# Side-chain changes in a minibinder against ribonuclease H1

The target was ribonuclease H1 from Phocidae, with this sequence: MTRLLAVARRVALAAVRCSTHGSSGLSMFYAVRRGRKAGVFQTWSECRAQVDRFPAARFKKFATEEEAWAFVRKPASPDGSEGEFVVVYTDGCCSSNGRRRARAGIGVYWGPGHPLNVGIRLPGRQTNQRAEIHAACKAIEQAKAQNIKKLVLYTDSMFTINGITNWVQGWKKNGWKTSTGKEVINKEDFMALEQLIQGMDIQWRKLTRSEESYRGWQDFVKTEDCKRSFSWSGNGCLTQKPPSQPQ

The starting minibinder had this sequence: MSRRERRREFLEGLEELIQRFIHVVDEYRLARRRARNNSASRRRIDEIYRELFRELVQQLRELLAEYFGR

All structures and outcomes described here were computed by structure prediction, and none was checked by experiment.

Step 1. The change E16D, in the binder's first helix, was predicted to be harmful. Glutamate had formed a salt bridge with target R125 and rested against target I185. Aspartate, shorter by a methylene group, lost the bridge and only grazed I185, while binder R20 lost its hydrogen bond to target N186. In these surroundings the shorter acid probably lacked the necessary reach, and the starting design remained the current lead.

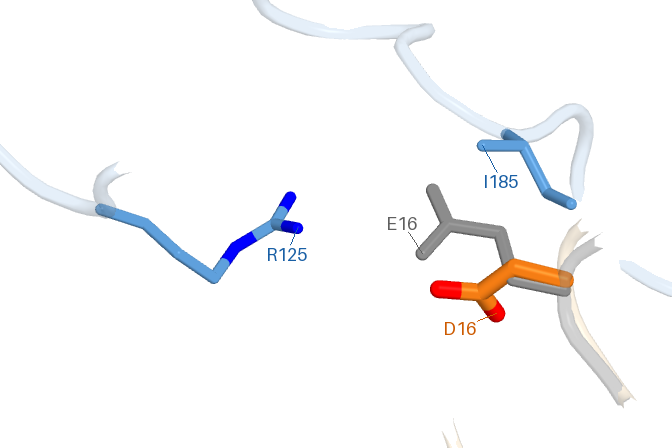
E16D beside target R125 and I185, with the old side chain in gray, the new one in orange and target residues in blue. Each close-up shows one of several predicted models, with close polar atoms joined by dashes; the description keeps to bonds found in a majority of the models.

Step 2. Making R70Q at the binder's C-terminus left the modelled interface about as it was. Neither arginine nor glutamine kept up any contact with the target from this loop position, which may explain why removing the charge mattered so little. The change was not retained.

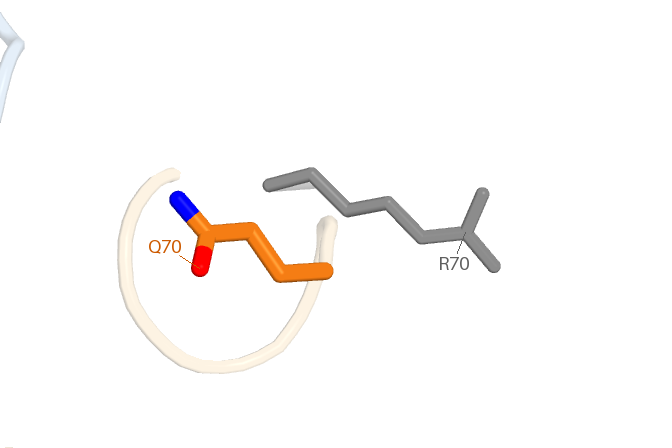
R70Q, with no target residue near enough to be drawn.

Step 3. With I22T in the first helix and L52V, E55N and E66S in the second, the modelled interface deteriorated sharply. Binder I22 had merely brushed target S179, but L52 had nestled among target M158, F159, N162 and W167. Binder E55 had hydrogen-bonded to the backbone of target M158 and F159, and E66 to target S96. The variant could not be placed reliably. Shortening several contacting side chains was a plausible cause, though no single change could be blamed.

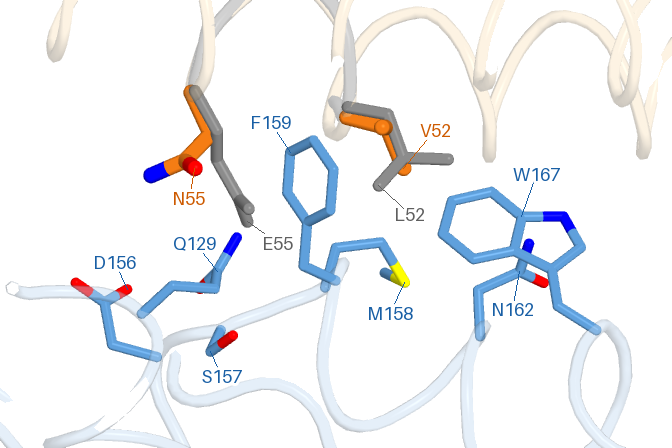
E55N and L52V superimposed on the earlier pose, with target Q129, D156, S157, M158, F159, N162 and W167.

Step 4. The variant carrying E55Q alone was expected to be a much weaker binder. The glutamate had lain against target S157 and M158 while accepting backbone hydrogen bonds from M158 and F159, where a target helix begins. Exposed backbone NH groups at the start of a helix generally suit a negative charge. Glutamine has nearly the same shape but is neutral, and it yielded no dependable binding mode, suggesting that the charge itself mattered.

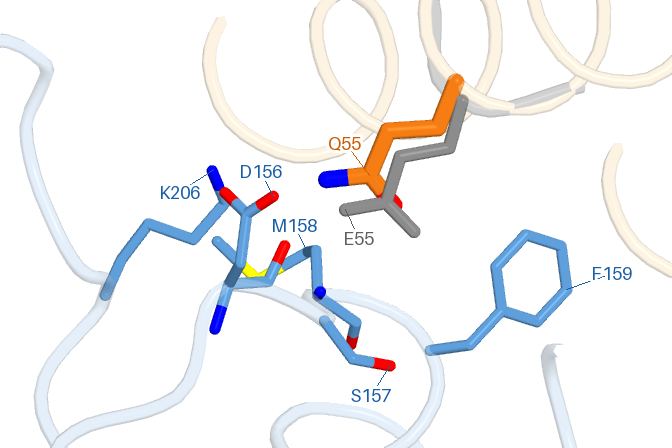
E55Q overlaid on the earlier pose, near target D156, S157, M158, F159 and K206.

Step 5. R6K, early in the first helix, was predicted to be harmless but brought no gain. Arginine had only skimmed target G98, and lysine found no lasting partner. With the charge preserved and so little contact at stake, the exchange seemed peripheral, and the current lead stood.

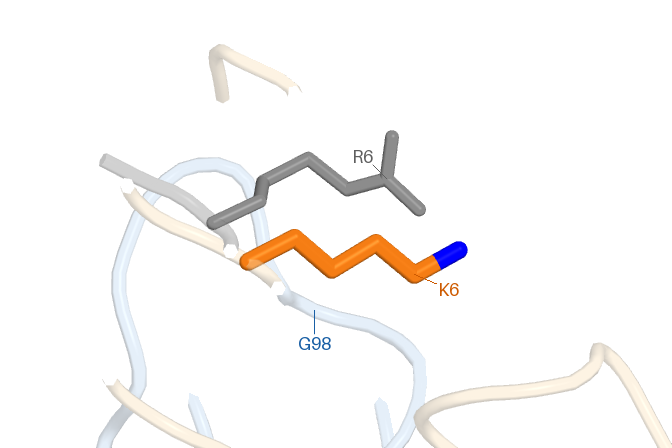
R6K next to target G98.

Step 6. Combining D26K, E27N, E66K and R70Q was predicted to be very harmful. In the first helix, D26 had hydrogen-bonded to target S179 and E27 had leaned on target W167, while E66 in the second had engaged target S96 and N97. No trustworthy arrangement of the complex emerged. Since R70Q alone had been neutral, suspicion fell on the replacement of the three acids, two by the opposite charge, but their effects could not be separated.

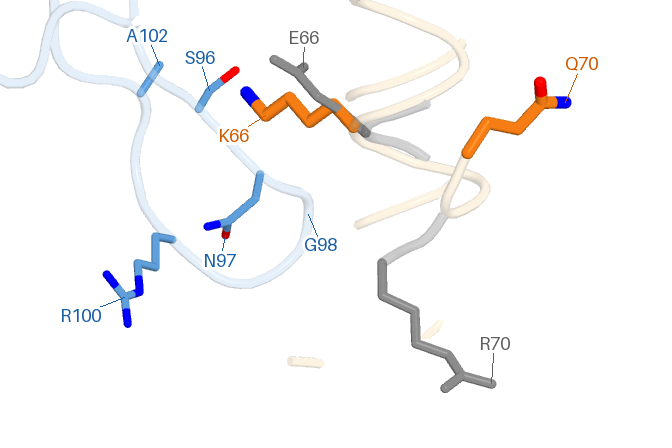
E66K and R70Q set on the earlier pose, with target S96, N97, G98, R100 and A102.

Step 7. E15W, E16N, I22H and E55F together gave what was expected to be a far weaker binder. Binder E15 and E16 had formed salt bridges with target K182 and R125, respectively, which neutral replacements could not reproduce, whereas I22 had made little contact. Phenylalanine at 55 offered no hydrogen-bond acceptor to the target backbone. That loss might have sufficed, given step 4, but the variant's placement was uncertain and the changes were not isolated.

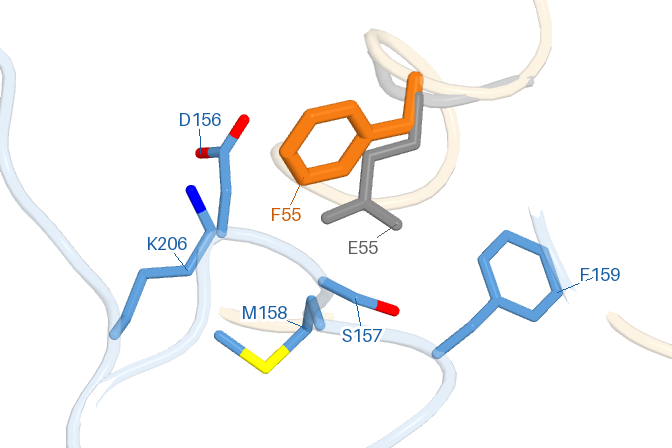
E55F mapped onto the earlier pose, beside target D156, S157, M158, F159 and K206.

Step 8. The modelled interface deteriorated severely with Y49I in the second helix. Tyrosine had both lain against target W167 and hydrogen-bonded to it. Isoleucine is hydrophobic but has neither the ring nor the hydroxyl, and the binder no longer found a well-defined position. Nonpolar character alone was apparently insufficient, although the step did not distinguish lost reach from lost hydrogen bonding.

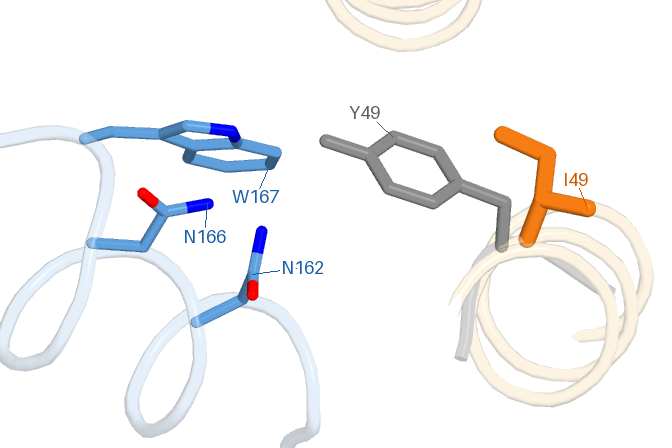
Y49I overlaid on the earlier pose, with target N162, N166 and W167.

Step 9. R6H made no appreciable difference to predicted binding and was set aside. Like lysine before it, histidine gave up the glancing contact with target G98 and established nothing in its place. Because histidine is mostly neutral, the result suggested that this binder position did not need a positive charge.

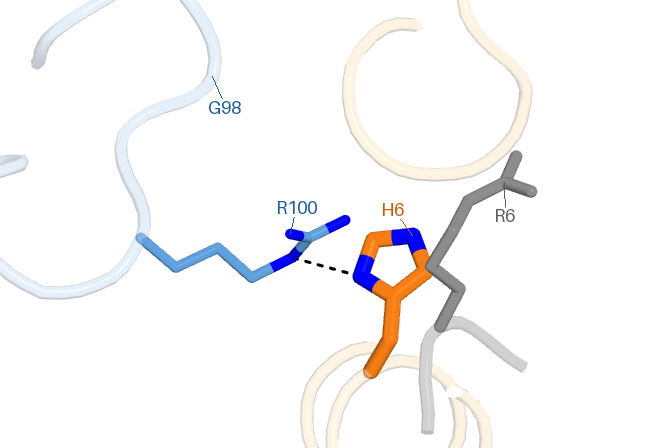
R6H near target G98 and R100.

Step 10. With R20F in the first helix, the design was expected to be a weaker binder. Arginine had touched target Q129 and hydrogen-bonded to target N186. Phenylalanine stayed against Q129 and reached target F159 and I185, but gave up the hydrogen bond. The added hydrophobic contact seemingly did not compensate in this partly polar site.

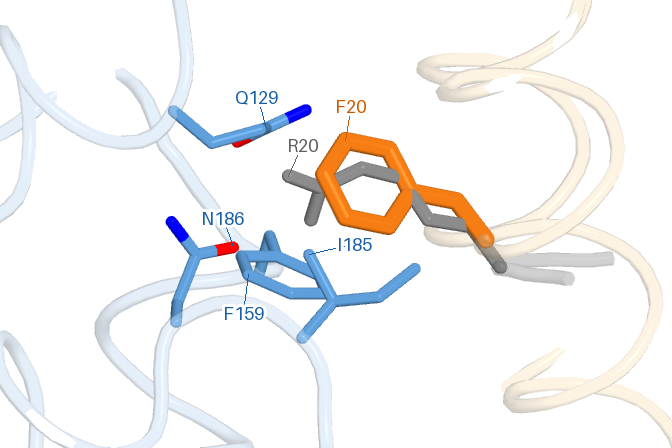
R20F among target Q129, F159, I185 and N186.

Step 11. The set E16V, E51S, E55G and E66D was predicted to be highly harmful. It removed the acids through which binder E16 and E51 had paired with target R125 and K206, stripped away the side chain at 55, and shortened the residue that had bonded to target S96. Glycine might also have loosened the second helix. Without a credible model of the complex the damage could not be apportioned, and the starting design was still the current lead.

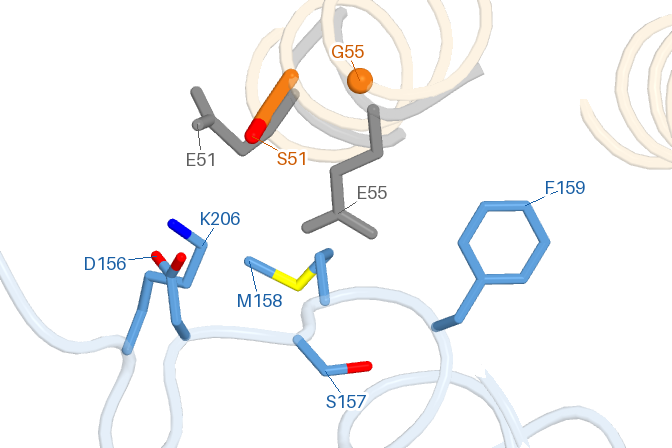
E55G and E51S superimposed on the earlier pose, with target D156, S157, M158, F159 and K206.

Step 12. The modelled interface improved with H23M in the first helix. Histidine had sat against target W167 and W171, whereas methionine kept W171 and exchanged W167 for target F159, T178 and V184. Binder E27 gained a hydrogen bond to W171, and binder R20 met F159 while losing its bond to target N186. A flexible, nonpolar side chain probably fitted this largely hydrophobic patch better than a polar ring. The variant became the current lead.

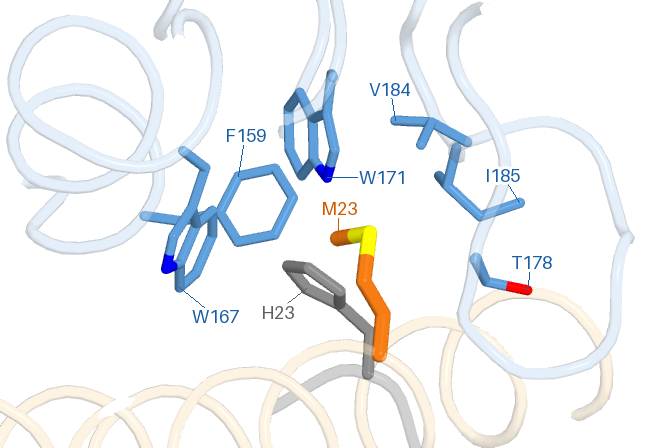
H23M amid target F159, W167, W171, T178, V184 and I185.

Step 13. Introducing E55R into the current lead was predicted to be strongly harmful. Where glutamate had accepted hydrogen bonds from the backbone of target M158 and F159, arginine presented a long, positive hydrogen-bond donor. The binder could not be positioned with any certainty, in keeping with the inference that this site called for a carboxylate.

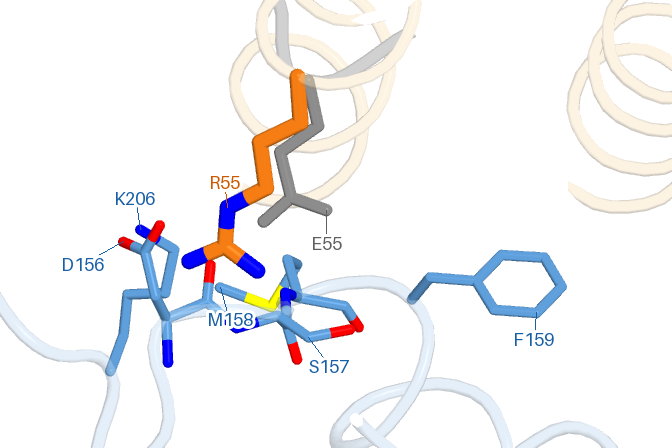
E55R placed on the earlier pose, near target D156, S157, M158, F159 and K206.

Step 14. L52Y, in the second helix, was expected to make a weaker binder. Tyrosine kept leucine's contacts with target M158, N162 and W167 and added hydrogen bonds to N162 and the M158 backbone, but lost target F159. Nearby, binder E51 lost its salt bridge to target K206, and E55 its contact with target S157. In the first helix, E15 paired with target K182 and I22 met target T180, while R8 approached the like charge of target R100. The larger ring may have shifted the binder at a cost exceeding these gains.

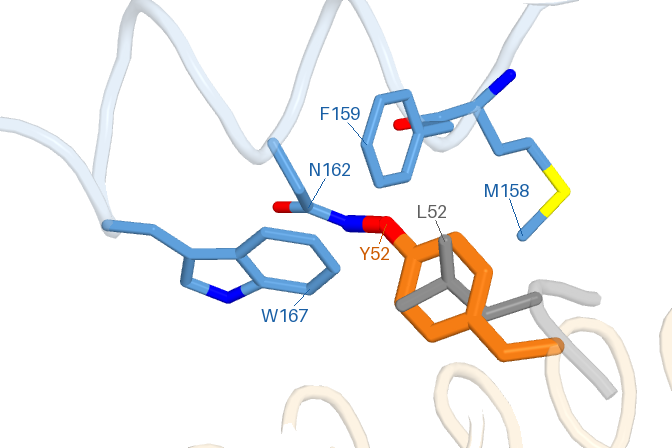
L52Y surrounded by target M158, F159, N162 and W167.

Step 15. The design bearing M23T was expected to be a much stronger binder. Threonine kept target F159 and W171, gave up T178 and V184, and recovered W167. Elsewhere, binder V24 reached F159, M1 met target R100, and E9 hydrogen-bonded to the backbone of target A102, although E51 parted from target K206 and Q59 lost a hydrogen bond to target Q129. The compact side chain perhaps let the first helix settle more snugly against the aromatic patch. This variant became the current lead.

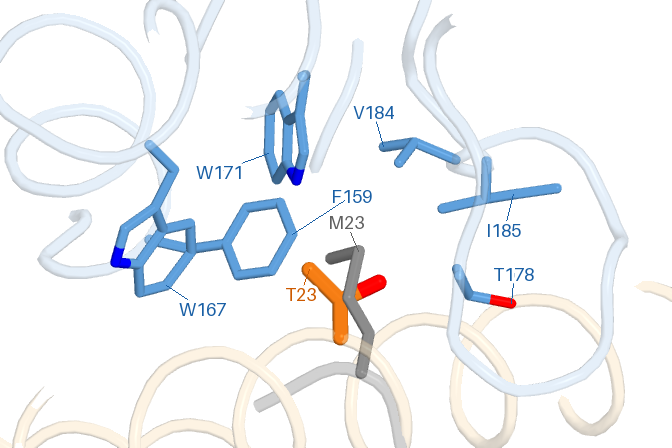
M23T with target F159, W167, W171, T178, V184 and I185.

Step 16. The charge reversal E51R in the second helix was predicted to be harmless, without being helpful, and was not kept. Both side chains rested against target M158, presumably through their aliphatic portions. The salt bridge to target K206 was already absent from the current lead, which could explain the indifference to charge.

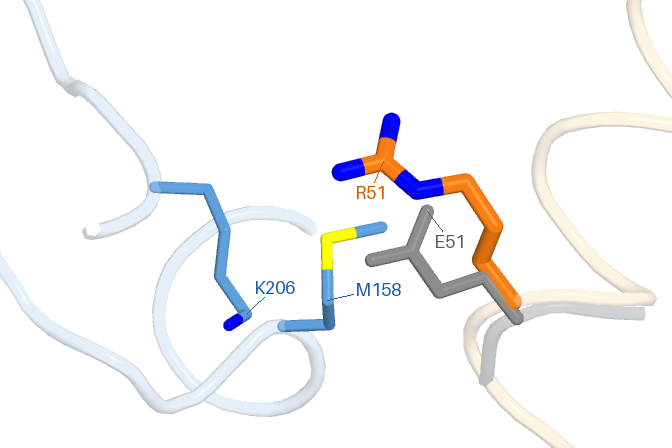
E51R beside target M158 and K206.

Step 17. When E9R, T23Y, E27A and R70F were made together, the modelled interface deteriorated greatly. Binder E9 had engaged target R101 and the A102 backbone, T23 had occupied the aromatic patch, and E27 had touched target W167 and hydrogen-bonded to W171. R70 had lacked a regular partner. Crowding by tyrosine, repulsion from R101 and the lost bond to W171 were all possible causes, but no reliable geometry was available to distinguish them.

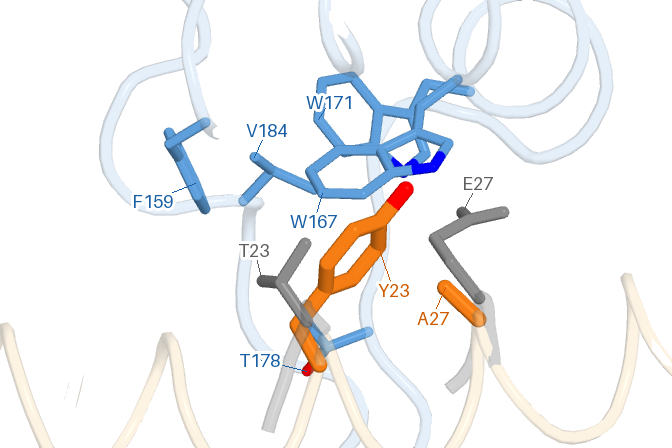
T23Y and E27A overlaid on the earlier pose, with target F159, W167, W171, T178 and V184.

Step 18. E12R, E16D, R20D and E27Q, all in the first helix, were jointly predicted to be helpful. D20 gave up target F159 but hydrogen-bonded to target Q129, and Q27 lay against target W167 and W171 without the earlier hydrogen bond. D16 lost target I185 yet, unlike in step 1, kept the salt bridge to target R125, so its effect appeared to depend on context. In the second helix, Q59 gained target N128 and a hydrogen bond to Q129, and E66 reached target S95. Position 12, previously unengaged, now put an arginine near the like charges of target R101 and R125, which did not explain the gain. No change could be credited alone, and all four were carried forward.

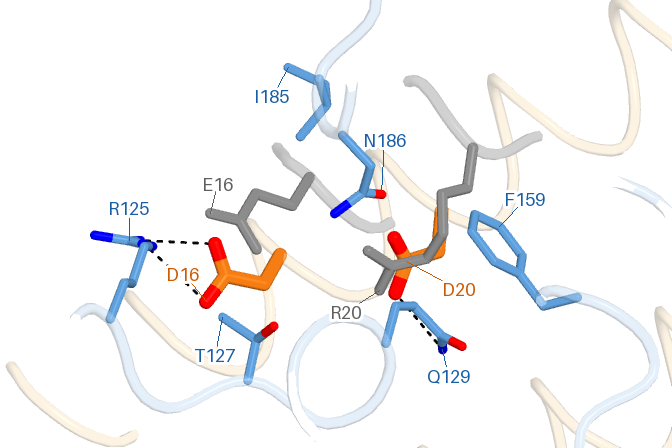
R20D and E16D with target R125, T127, Q129, F159, I185 and N186.

The design from step 18 was the best overall. It differed from the start by E12R, E16D, R20D, H23T and E27Q, had a confidently modelled interface, and was expected to be a far stronger binder.

Its sequence was: MSRRERRREFLRGLEDLIQDFITVVDQYRLARRRARNNSASRRRIDEIYRELFRELVQQLRELLAEYFGR

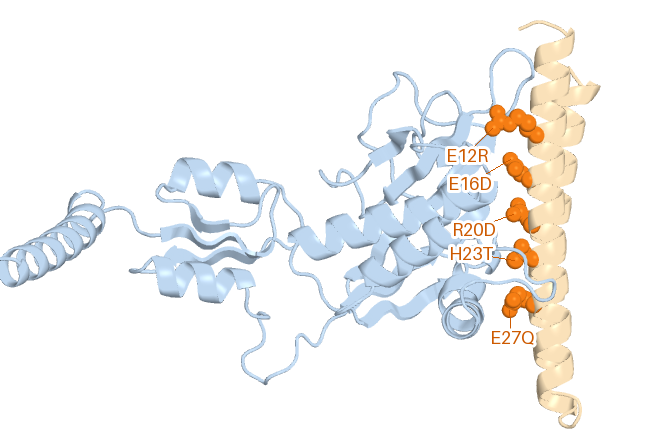
The whole final complex, with the target in pale blue, the binder in pale orange and side chains that differ from the start as orange spheres.

Taken together, the predictions favored a binder that covered target M158, F159, W167 and W171 with well-fitted side chains and placed an acid at the start of the helix bearing M158. On the binder's second helix, this meant glutamate at 55, tyrosine at 49 and leucine at 52. Glutamine or arginine at 55 and isoleucine at 49 were the clearest single changes to avoid, and the bulkier tyrosine at 52 was also disfavored. On the first helix, position 23 did best with a compact threonine, ahead of methionine and then histidine.

Around this core, the predictions favored polar partners: an acid at binder position 16 able to reach target R125, and a hydrogen-bonding residue at 20, rather than phenylalanine, beside target Q129. The best model also paired binder E9 with target R101, D26 with target S179, and E66 with target S95 and S96, although these binder positions were never varied alone. Binder positions 6 and 70 tolerated the single changes tried, as did 51 once its salt bridge had gone, and so appeared to offer the most freedom.